# Mutating a helical minibinder against 6-carboxy-5,6,7,8-tetrahydropterin synthase

The starting design is a helical minibinder of 93 residues with no well-defined position on its target, 6-carboxy-5,6,7,8-tetrahydropterin synthase from Nosocomiicoccus. All structures and binding outcomes here come from prediction, not measurement.

Target sequence: MFYNYEITKEFHFSASHQLDYLPEGHQCKRLHGHNYIVKVTLGSDELNDDGFVTDFGLLKPIKVFIDENLNHRHLNDVFDFKTTSENIAKFFYEKIKNELNMDNVVEVAVSETPKTSARYRELR

Starting design: GVRMDPEDRAILDEIEAYVEEAEERAAGGASLERVKETRIDVAALVQQLVDEHPALDPANARLAEAYERSRSPQELARGIREALDLVREIFAQ

Co-folded model of the target and the binder:
Amino acid sequence: MFYNYEITKEFHFSASHQLDYLPEGHQCKRLHGHNYIVKVTLGSDELNDDGFVTDFGLLKPIKVFIDENLNHRHLNDVFDFKTTSENIAKFFYEKIKNELNMDNVVEVAVSETPKTSARYRELR
Amino acid sequence: GVRMDPEDRAILDEIEAYVEEAEERAAGGASLERVKETRIDVAALVQQLVDEHPALDPANARLAEAYERSRSPQELARGIREALDLVREIFAQ
Repeated sequence: MFYNYEITKEFHFSASHQLDYLPEGHQCKRLHGHNYIVKVTLGSDELNDDGFVTDFGLLKPIKVFIDENLNHRHLNDVFDFKTTSENIAKFFYEKIKNELNMDNVVEVAVSETPKTSARYRELR
Repeated sequence: GVRMDPEDRAILDEIEAYVEEAEERAAGGASLERVKETRIDVAALVQQLVDEHPALDPANARLAEAYERSRSPQELARGIREALDLVREIFAQ
């Protein structure tokens, strides 16, 4: 199911983590860092009176959360889940939908590199 | 050969700036936690180089060891410097 209009906002942070449940020898098992990119996509079939899907400024709490909790942090100290890009994408999707009450969130994509991405969305 | 391209050089210069910051923080009496924040920034940049140059992975191992084993800001800053030196050494081969 597609909306007529979609918008995307990018957020960035640097963090380290380790996936210490992985087998010995896997490079992600050891502590390592990433420059993360979080892309939030919102949609709507109609624009509001100002011509927007959503004012990008309404995502400011996401930037504040990232700056206060994730940027320059070790993610294993912040999250109690396996800190894969997939799980981080789901975390942000649920935060935007449930905490910010943005039912029009389409997906969240999380990238550990410019060339790879993990996405979370819910079927409608 | 195995030569640094301009993008690799820019990343390495940025790593150097963070390593200098870690050293300055440690010398200035910053807590271990404050130096750990800088180590995280270095780790992210080193991983960016490792993604393009897997032979640099030993620098990641040194950073992980420094994070896990350092008990003073000075010890941590030294470990961060050593990781940078390892990157330079491997590129020089």

Each step mutates the parent sequence, meaning the best binder design up to that point.

## 1. I40Y and Y67L

I40Y in helix 2 and Y67L in helix 3 leave computed binding about level. The pair adds an aromatic ring to one helix and removes one from the other. Neither design docks reliably, so there are no contacts to compare, and the starting design remains the parent sequence.

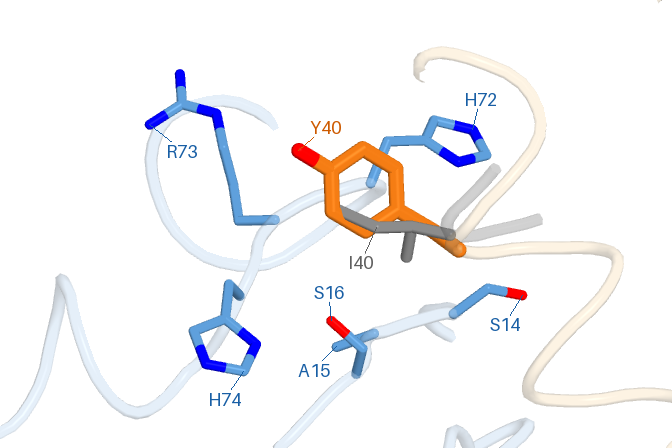
I40Y near target S14, A15, S16, H72, R73 and H74, with the old side chain gray, the new one orange and target residues blue. Here and below, any dashes link polar atoms that lie close in one sampled model; the text follows the consensus of the predictions, so the two can differ.

## 2. I40V and A61V

With I40V and A61V, the design scores above the parent sequence and replaces it. The binder now adopts a defined position: V40 in helix 2 rests against target S14, A15, H72 and R73, while V61 in helix 3 meets target R30. Compact nonpolar groups plausibly give each helix a foothold, although their contributions cannot be separated.

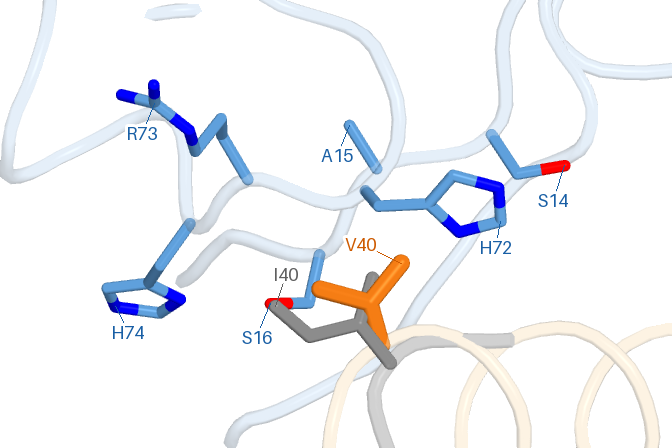
I40V with target S14, A15, S16, H72, R73 and H74.

## 3. V40I and A64S

V40I and A64S are predicted to weaken binding greatly and are discarded. Isoleucine adds a carbon where V40 meets target S14, A15, H72 and R73. In helix 3, serine puts a hydroxyl where A64 touches the nonpolar target L31. Crowding or a polarity mismatch could be responsible, but the variant has no reliable placement from which to judge.

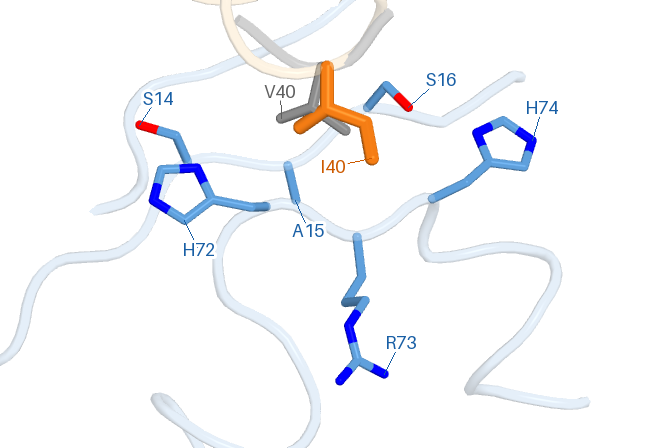
V40I with target S14, A15, S16, H72, R73 and H74.

## 4. D41H and E52I

Computed binding goes down sharply with D41H and E52I, both in helix 2. In the parent sequence, which is retained, D41 hydrogen-bonds to target H72 and E52 forms a salt bridge with target K115. The variant lacks both carboxylates and loses its defined position, suggesting that at least one helps to orient the helix.

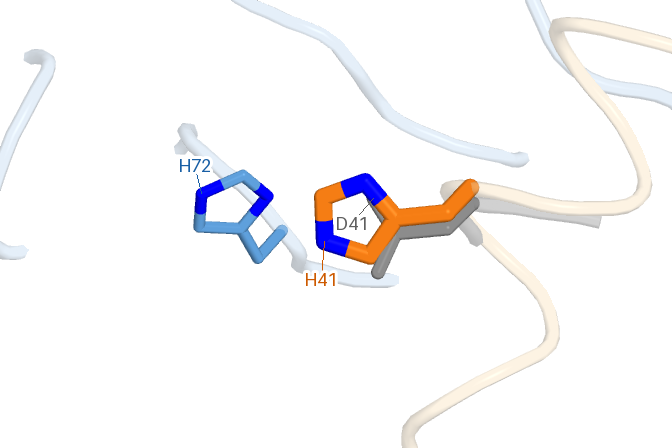
D41H beside target H72.

## 5. R39P and A44L

R39P and A44L come out far behind in the prediction and are dropped. Binder R39 lies against target L31 and H74 and pairs with target D77, while A44 sits on target G33. The variant no longer docks convincingly. Proline may distort helix 2, and leucine may be too large for so close an approach to the target backbone.

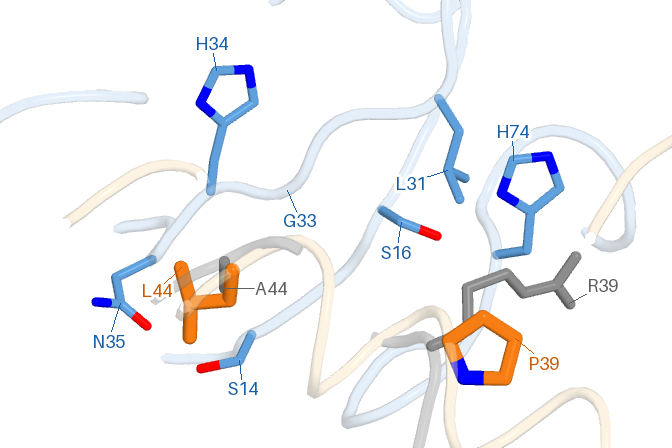
A44L and R39P with target S14, S16, L31, G33, H34, N35 and H74.

## 6. A43N and N60W

The combination of A43N and N60W is predicted to be severely damaging, and the parent sequence stands. A43 in helix 2 contacts target H32, and N60 in helix 3 only grazes target R30. Both replacements are larger and may hold the helices away from this stretch of the target, though the variant's placement is too uncertain to show it.

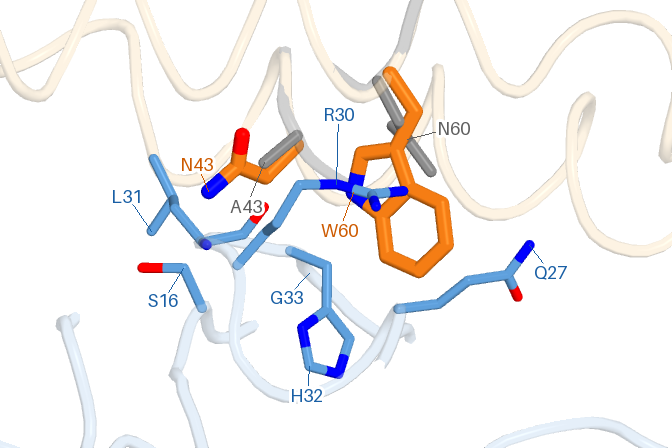
A43N and N60W, overlaid on the parent's pose, with target S16, Q27, R30, L31, H32 and G33.

## 7. Q47L and E52D

The helix 2 mutations Q47L and E52D score far below the parent sequence and are not kept. Leucine removes the amide of Q47, which lies on target G33. Aspartate preserves the charge that E52 presents to target K115 but shortens its reach. No dependable pose remains, so polarity at 47, length at 52, or both may matter.

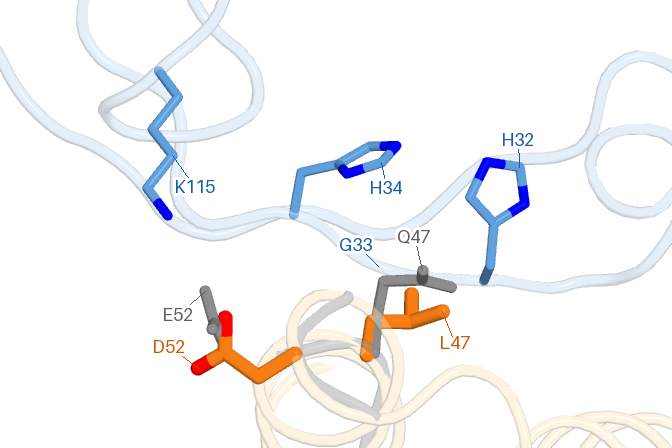
Q47L and E52D, overlaid on the parent's pose, with target H32, G33, H34 and K115.

## 8. R39V and V40I

R39V and V40I are predicted to strengthen binding greatly, and both enter the parent sequence. V39 gives up arginine's contact with target H74 and its salt bridge to target D77, and only brushes target L31. I40 contacts target A15, S16, H72 and R73, exchanging S14 for S16, and binder D41 now also rests against target H72.

Isoleucine at 40 was part of the losing pair in step 3, so its effect may depend on its neighbors. Removing the long arginine could let helix 2 seat differently; alternatively, A64S caused that earlier loss.

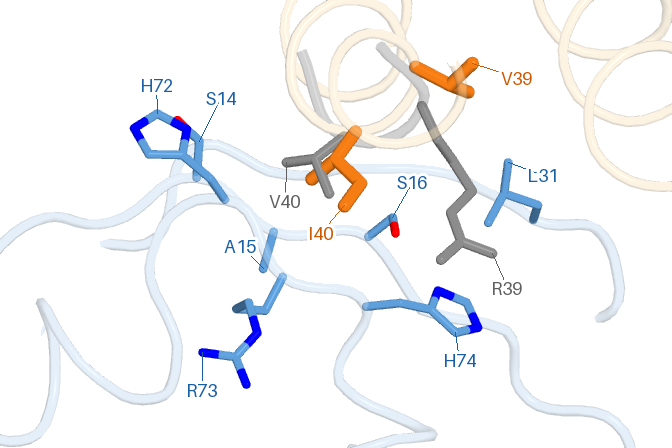
V40I and R39V with target S14, A15, S16, L31, H72, R73 and H74.

## 9. I40Q and A44Q

With I40Q and A44Q, computed binding goes down steeply, and neither is retained. Q40 keeps isoleucine's partners and adds a hydrogen bond to target S16. Q44 extends beyond target G33 and H34 to N35, while binder Q48 loses its hydrogen bond to that residue. The added contacts probably fail to repay the cost of burying polar amides where nonpolar groups sat.

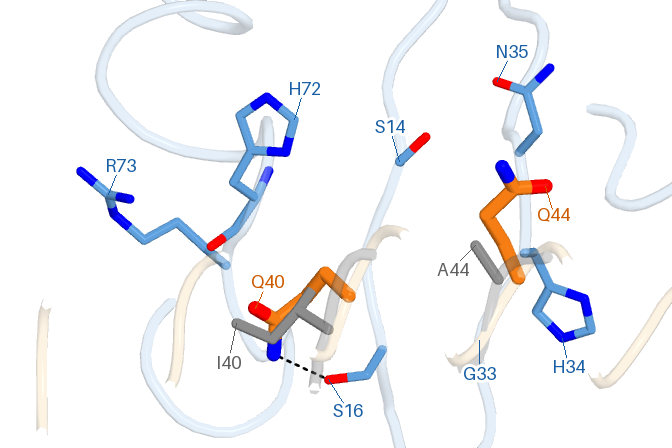
I40Q and A44Q with target S14, S16, G33, H34, N35, H72 and R73.

## 10. A64N and Y67L

In helix 3, A64N and Y67L are predicted to be strongly damaging and are set aside. A64 lightly touches target R30 and L31, whereas N64 presses against L31 and hydrogen-bonds to its backbone. L67 keeps tyrosine's contact with target L31. These contacts do not explain the loss, although desolvating an amide or giving up the aromatic ring might contribute.

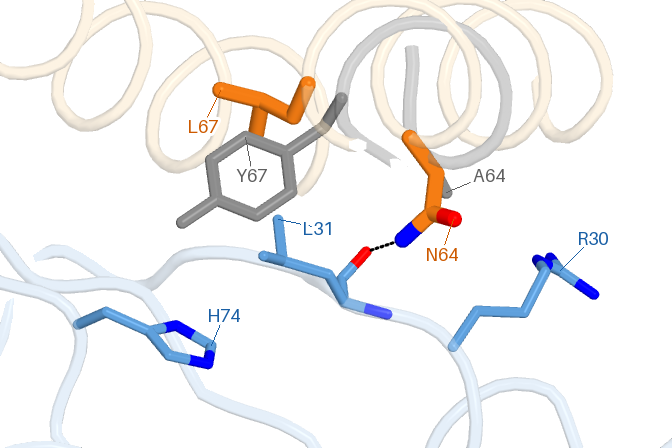
A64N and Y67L with target R30, L31 and H74.

## 11. V39F

V39F alone comes out ahead in the prediction and is carried forward. Phenylalanine lies against target L31, which valine scarcely reaches, so better nonpolar contact is a plausible cause. The rest of helix 2 also adjusts: binder E37, I40 and A44 gain contacts with target H72, S14 and N35, respectively. Meanwhile, I40 leaves target R73, D41 loses its packing against target H72, and Q48 loses its hydrogen bond to target N35.

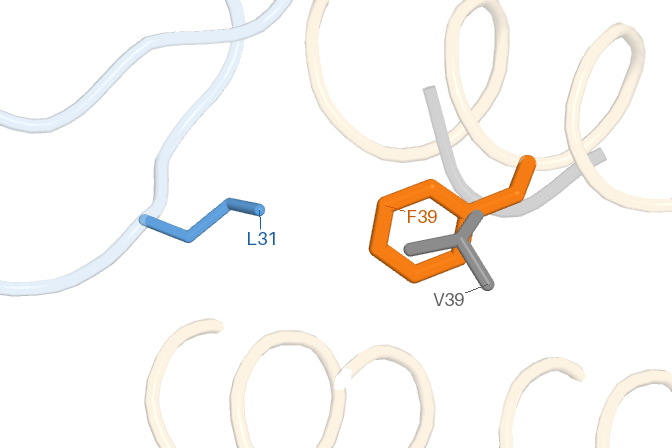
V39F beside target L31.

## 12. Y18V and I40V

Y18V and I40V are predicted to be tolerated, with no clear gain, so the parent sequence is unchanged. Position 18 in helix 1 makes no persistent target contact with either residue. V40 trades target S14 for R73 while keeping A15, S16 and H72, and contacts elsewhere in helix 2 are both gained and lost. Either branched side chain appears to fit in this background.

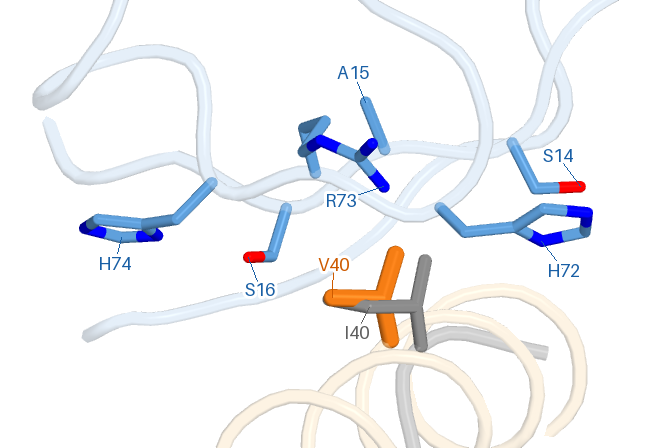
I40V with target S14, A15, S16, H72, R73 and H74.

## 13. D41N and Q48V

The D41N and Q48V variant scores about level with the parent sequence and is not adopted. N41 preserves the hydrogen bond to target H72, suggesting that this helix 2 site needs a hydrogen-bonding group more than a negative charge. V48, like the glutamine it replaces, only skims target N35.

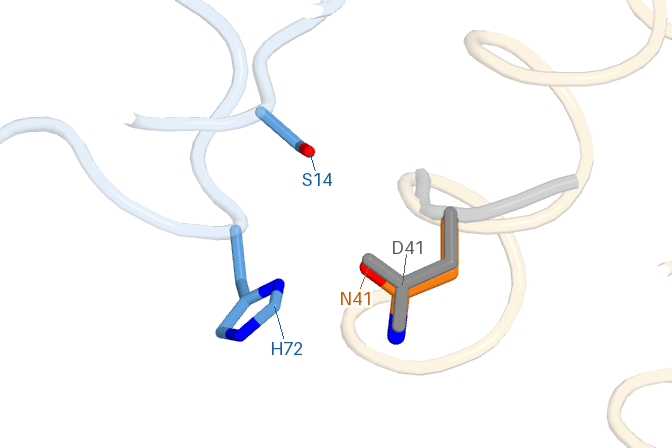
D41N with target S14 and H72.

## 14. T38N and F39L

Computed binding goes up with T38N and F39L, giving a new parent sequence. Position 38 has no lasting target contact before or after, and L39 touches target L31 more lightly than phenylalanine does. Binder I40 gains target R73 and H74 while leaving S14, and D41 again lies against target H72. Binder A44 and Q47 lose target N35 and H32, respectively. The benefit may come from helix 2 settling toward target H72 to H74, but neither mutation can be credited alone.

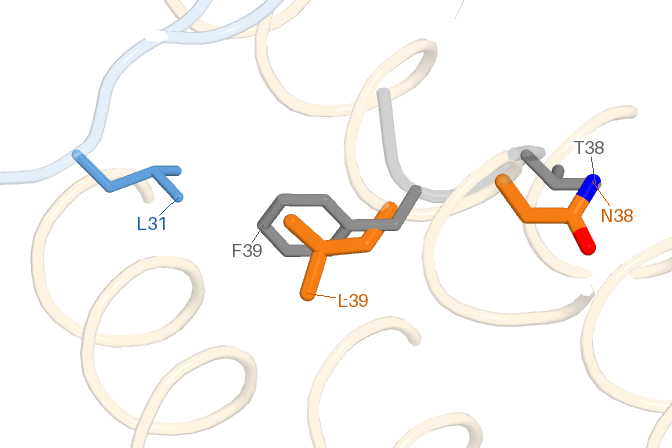
F39L and T38N with target L31.

## 15. A43Y and N60Y

A43Y and N60Y fall far behind in the prediction and are rejected. In the parent sequence, A43 just reaches target L31 and G33, and N60 just reaches target R30 and L31. With two tyrosines the binder has no settled position. As in step 6, light contact at these sites apparently does not mean there is room to enlarge both.

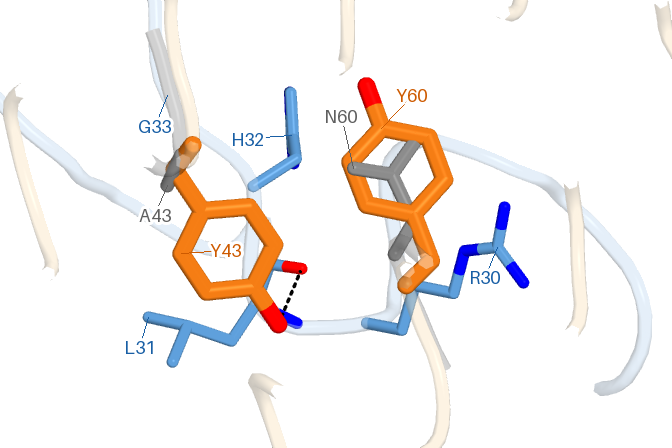
A43Y and N60Y with target R30, L31, H32 and G33.

## 16. A43L

A43L by itself is predicted to weaken binding, so alanine stays. Leucine makes fuller contact with target L31, H32 and G33, and binder A64 gains contact with target L31, but binder Y67 loses target H74. Extra bulk on helix 2 seems to shift how helix 3 meets the target, at a net cost.

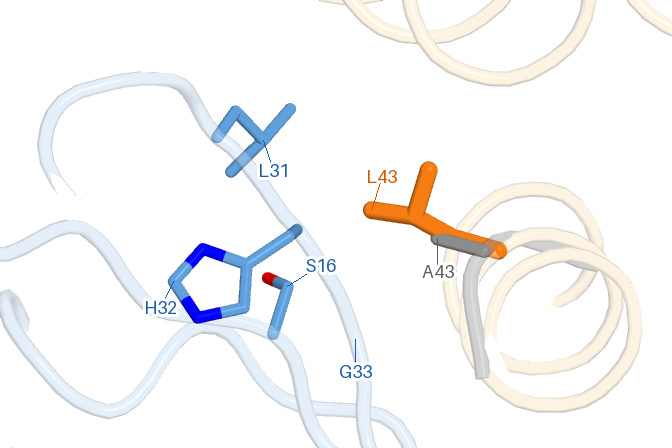
A43L with target S16, L31, H32 and G33.

## 17. A43I and A44L

Together, A43I and A44L score far below the parent sequence and are discarded. The two alanines face target L31, G33 and H34, and replacing them leaves no trustworthy pose. Because glycine has no side chain, target G33 lets helix 2 approach closely, an arrangement that larger branched residues probably obstruct.

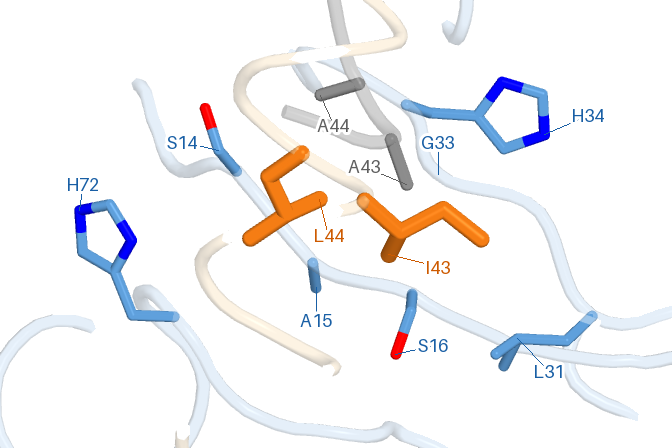
A44L and A43I with target S14, A15, S16, L31, G33, H34 and H72.

## 18. D51E and Y67E

D51E and Y67E are predicted to be highly damaging, and neither is kept. The longer E51 in helix 2 makes firmer contact with target T113. E67 in helix 3 still meets target L31 but loses H74. A carboxylate is probably a poor substitute for an aromatic ring beside leucine, although the effect of D51E is not isolated.

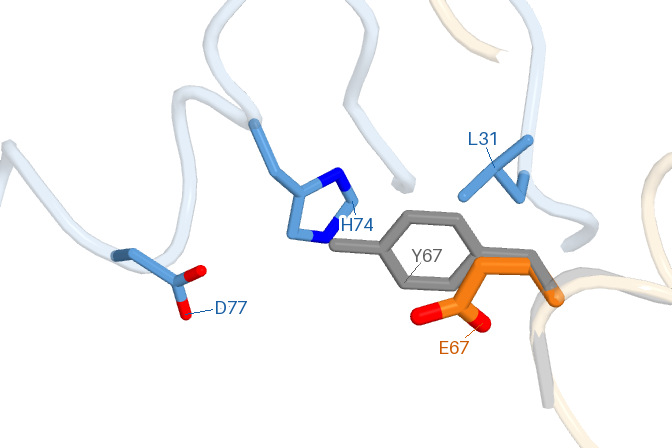
Y67E with target L31, H74 and D77.

## 19. E37I and Y67Q

Computed binding goes down with E37I and Y67Q, leaving the parent sequence in place. I37 in helix 2 maintains contact with target H72 but cannot form glutamate's salt bridge to target R73. Q67 retains target L31 and loses H74. Either missing interaction could account for the decline.

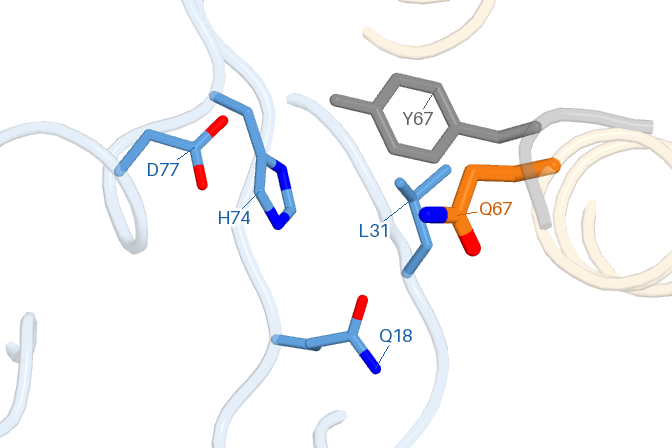
Y67Q with target Q18, L31, H74 and D77.

## The final design

The best design is the one from step 14, which scores far above the start and has a confidently predicted interface. Its net mutations are T38N, R39L and A61V, with position 40 having returned to isoleucine.

Final sequence: GVRMDPEDRAILDEIEAYVEEAEERAAGGASLERVKENLIDVAALVQQLVDEHPALDPANVRLAEAYERSRSPQELARGIREALDLVREIFAQ

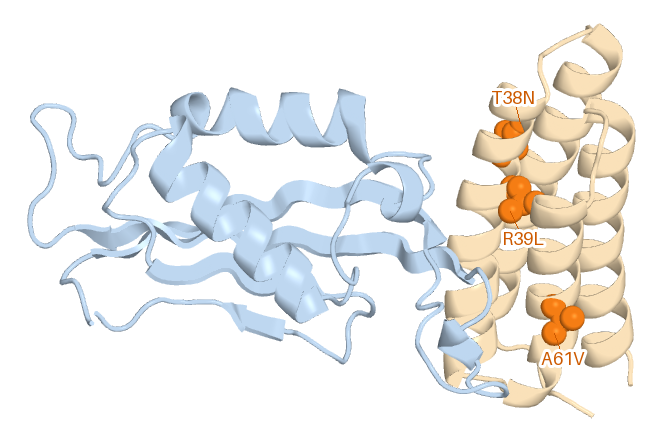
The final complex, with the target pale blue, the binder pale orange and side chains that differ from the start shown as orange spheres.

## What the predictions favor against this target

The predictions favor an interface carried by helix 2. At its center, binder position 40 suits a branched nonpolar residue against target A15, S16 and H72 to H74: isoleucine in the final design, with valine comparable in one background. Alanines at 43 and 44 suit the close approach to target G33. Every variant that enlarges either scores lower, although only A43L was tested alone. At 39, the favored designs carry a hydrophobic residue, even at the cost of a salt bridge to target D77.

Polar contacts flank this center. Binder E37 and E52 pair with target R73 and K115, and the paired mutations that replace either glutamate come out behind. Position 41 hydrogen-bonds to target H72 as aspartate or asparagine. Binder Q47 lies on target G33, while Q48, which hydrogen-bonds to target N35 in the final model, appears replaceable in an earlier background.

Helix 3 supplies a second patch, with D57 forming a salt bridge to target R30, V61 resting against the same arginine, and Y67 spanning target L31 and H74. The predictions favor keeping that tyrosine, though its replacements always came with another mutation. They disfavor added bulk at 43 and 44, large aromatics at 60 alongside a larger residue 43, and glutamines at both 40 and 44, even where such changes create new contacts.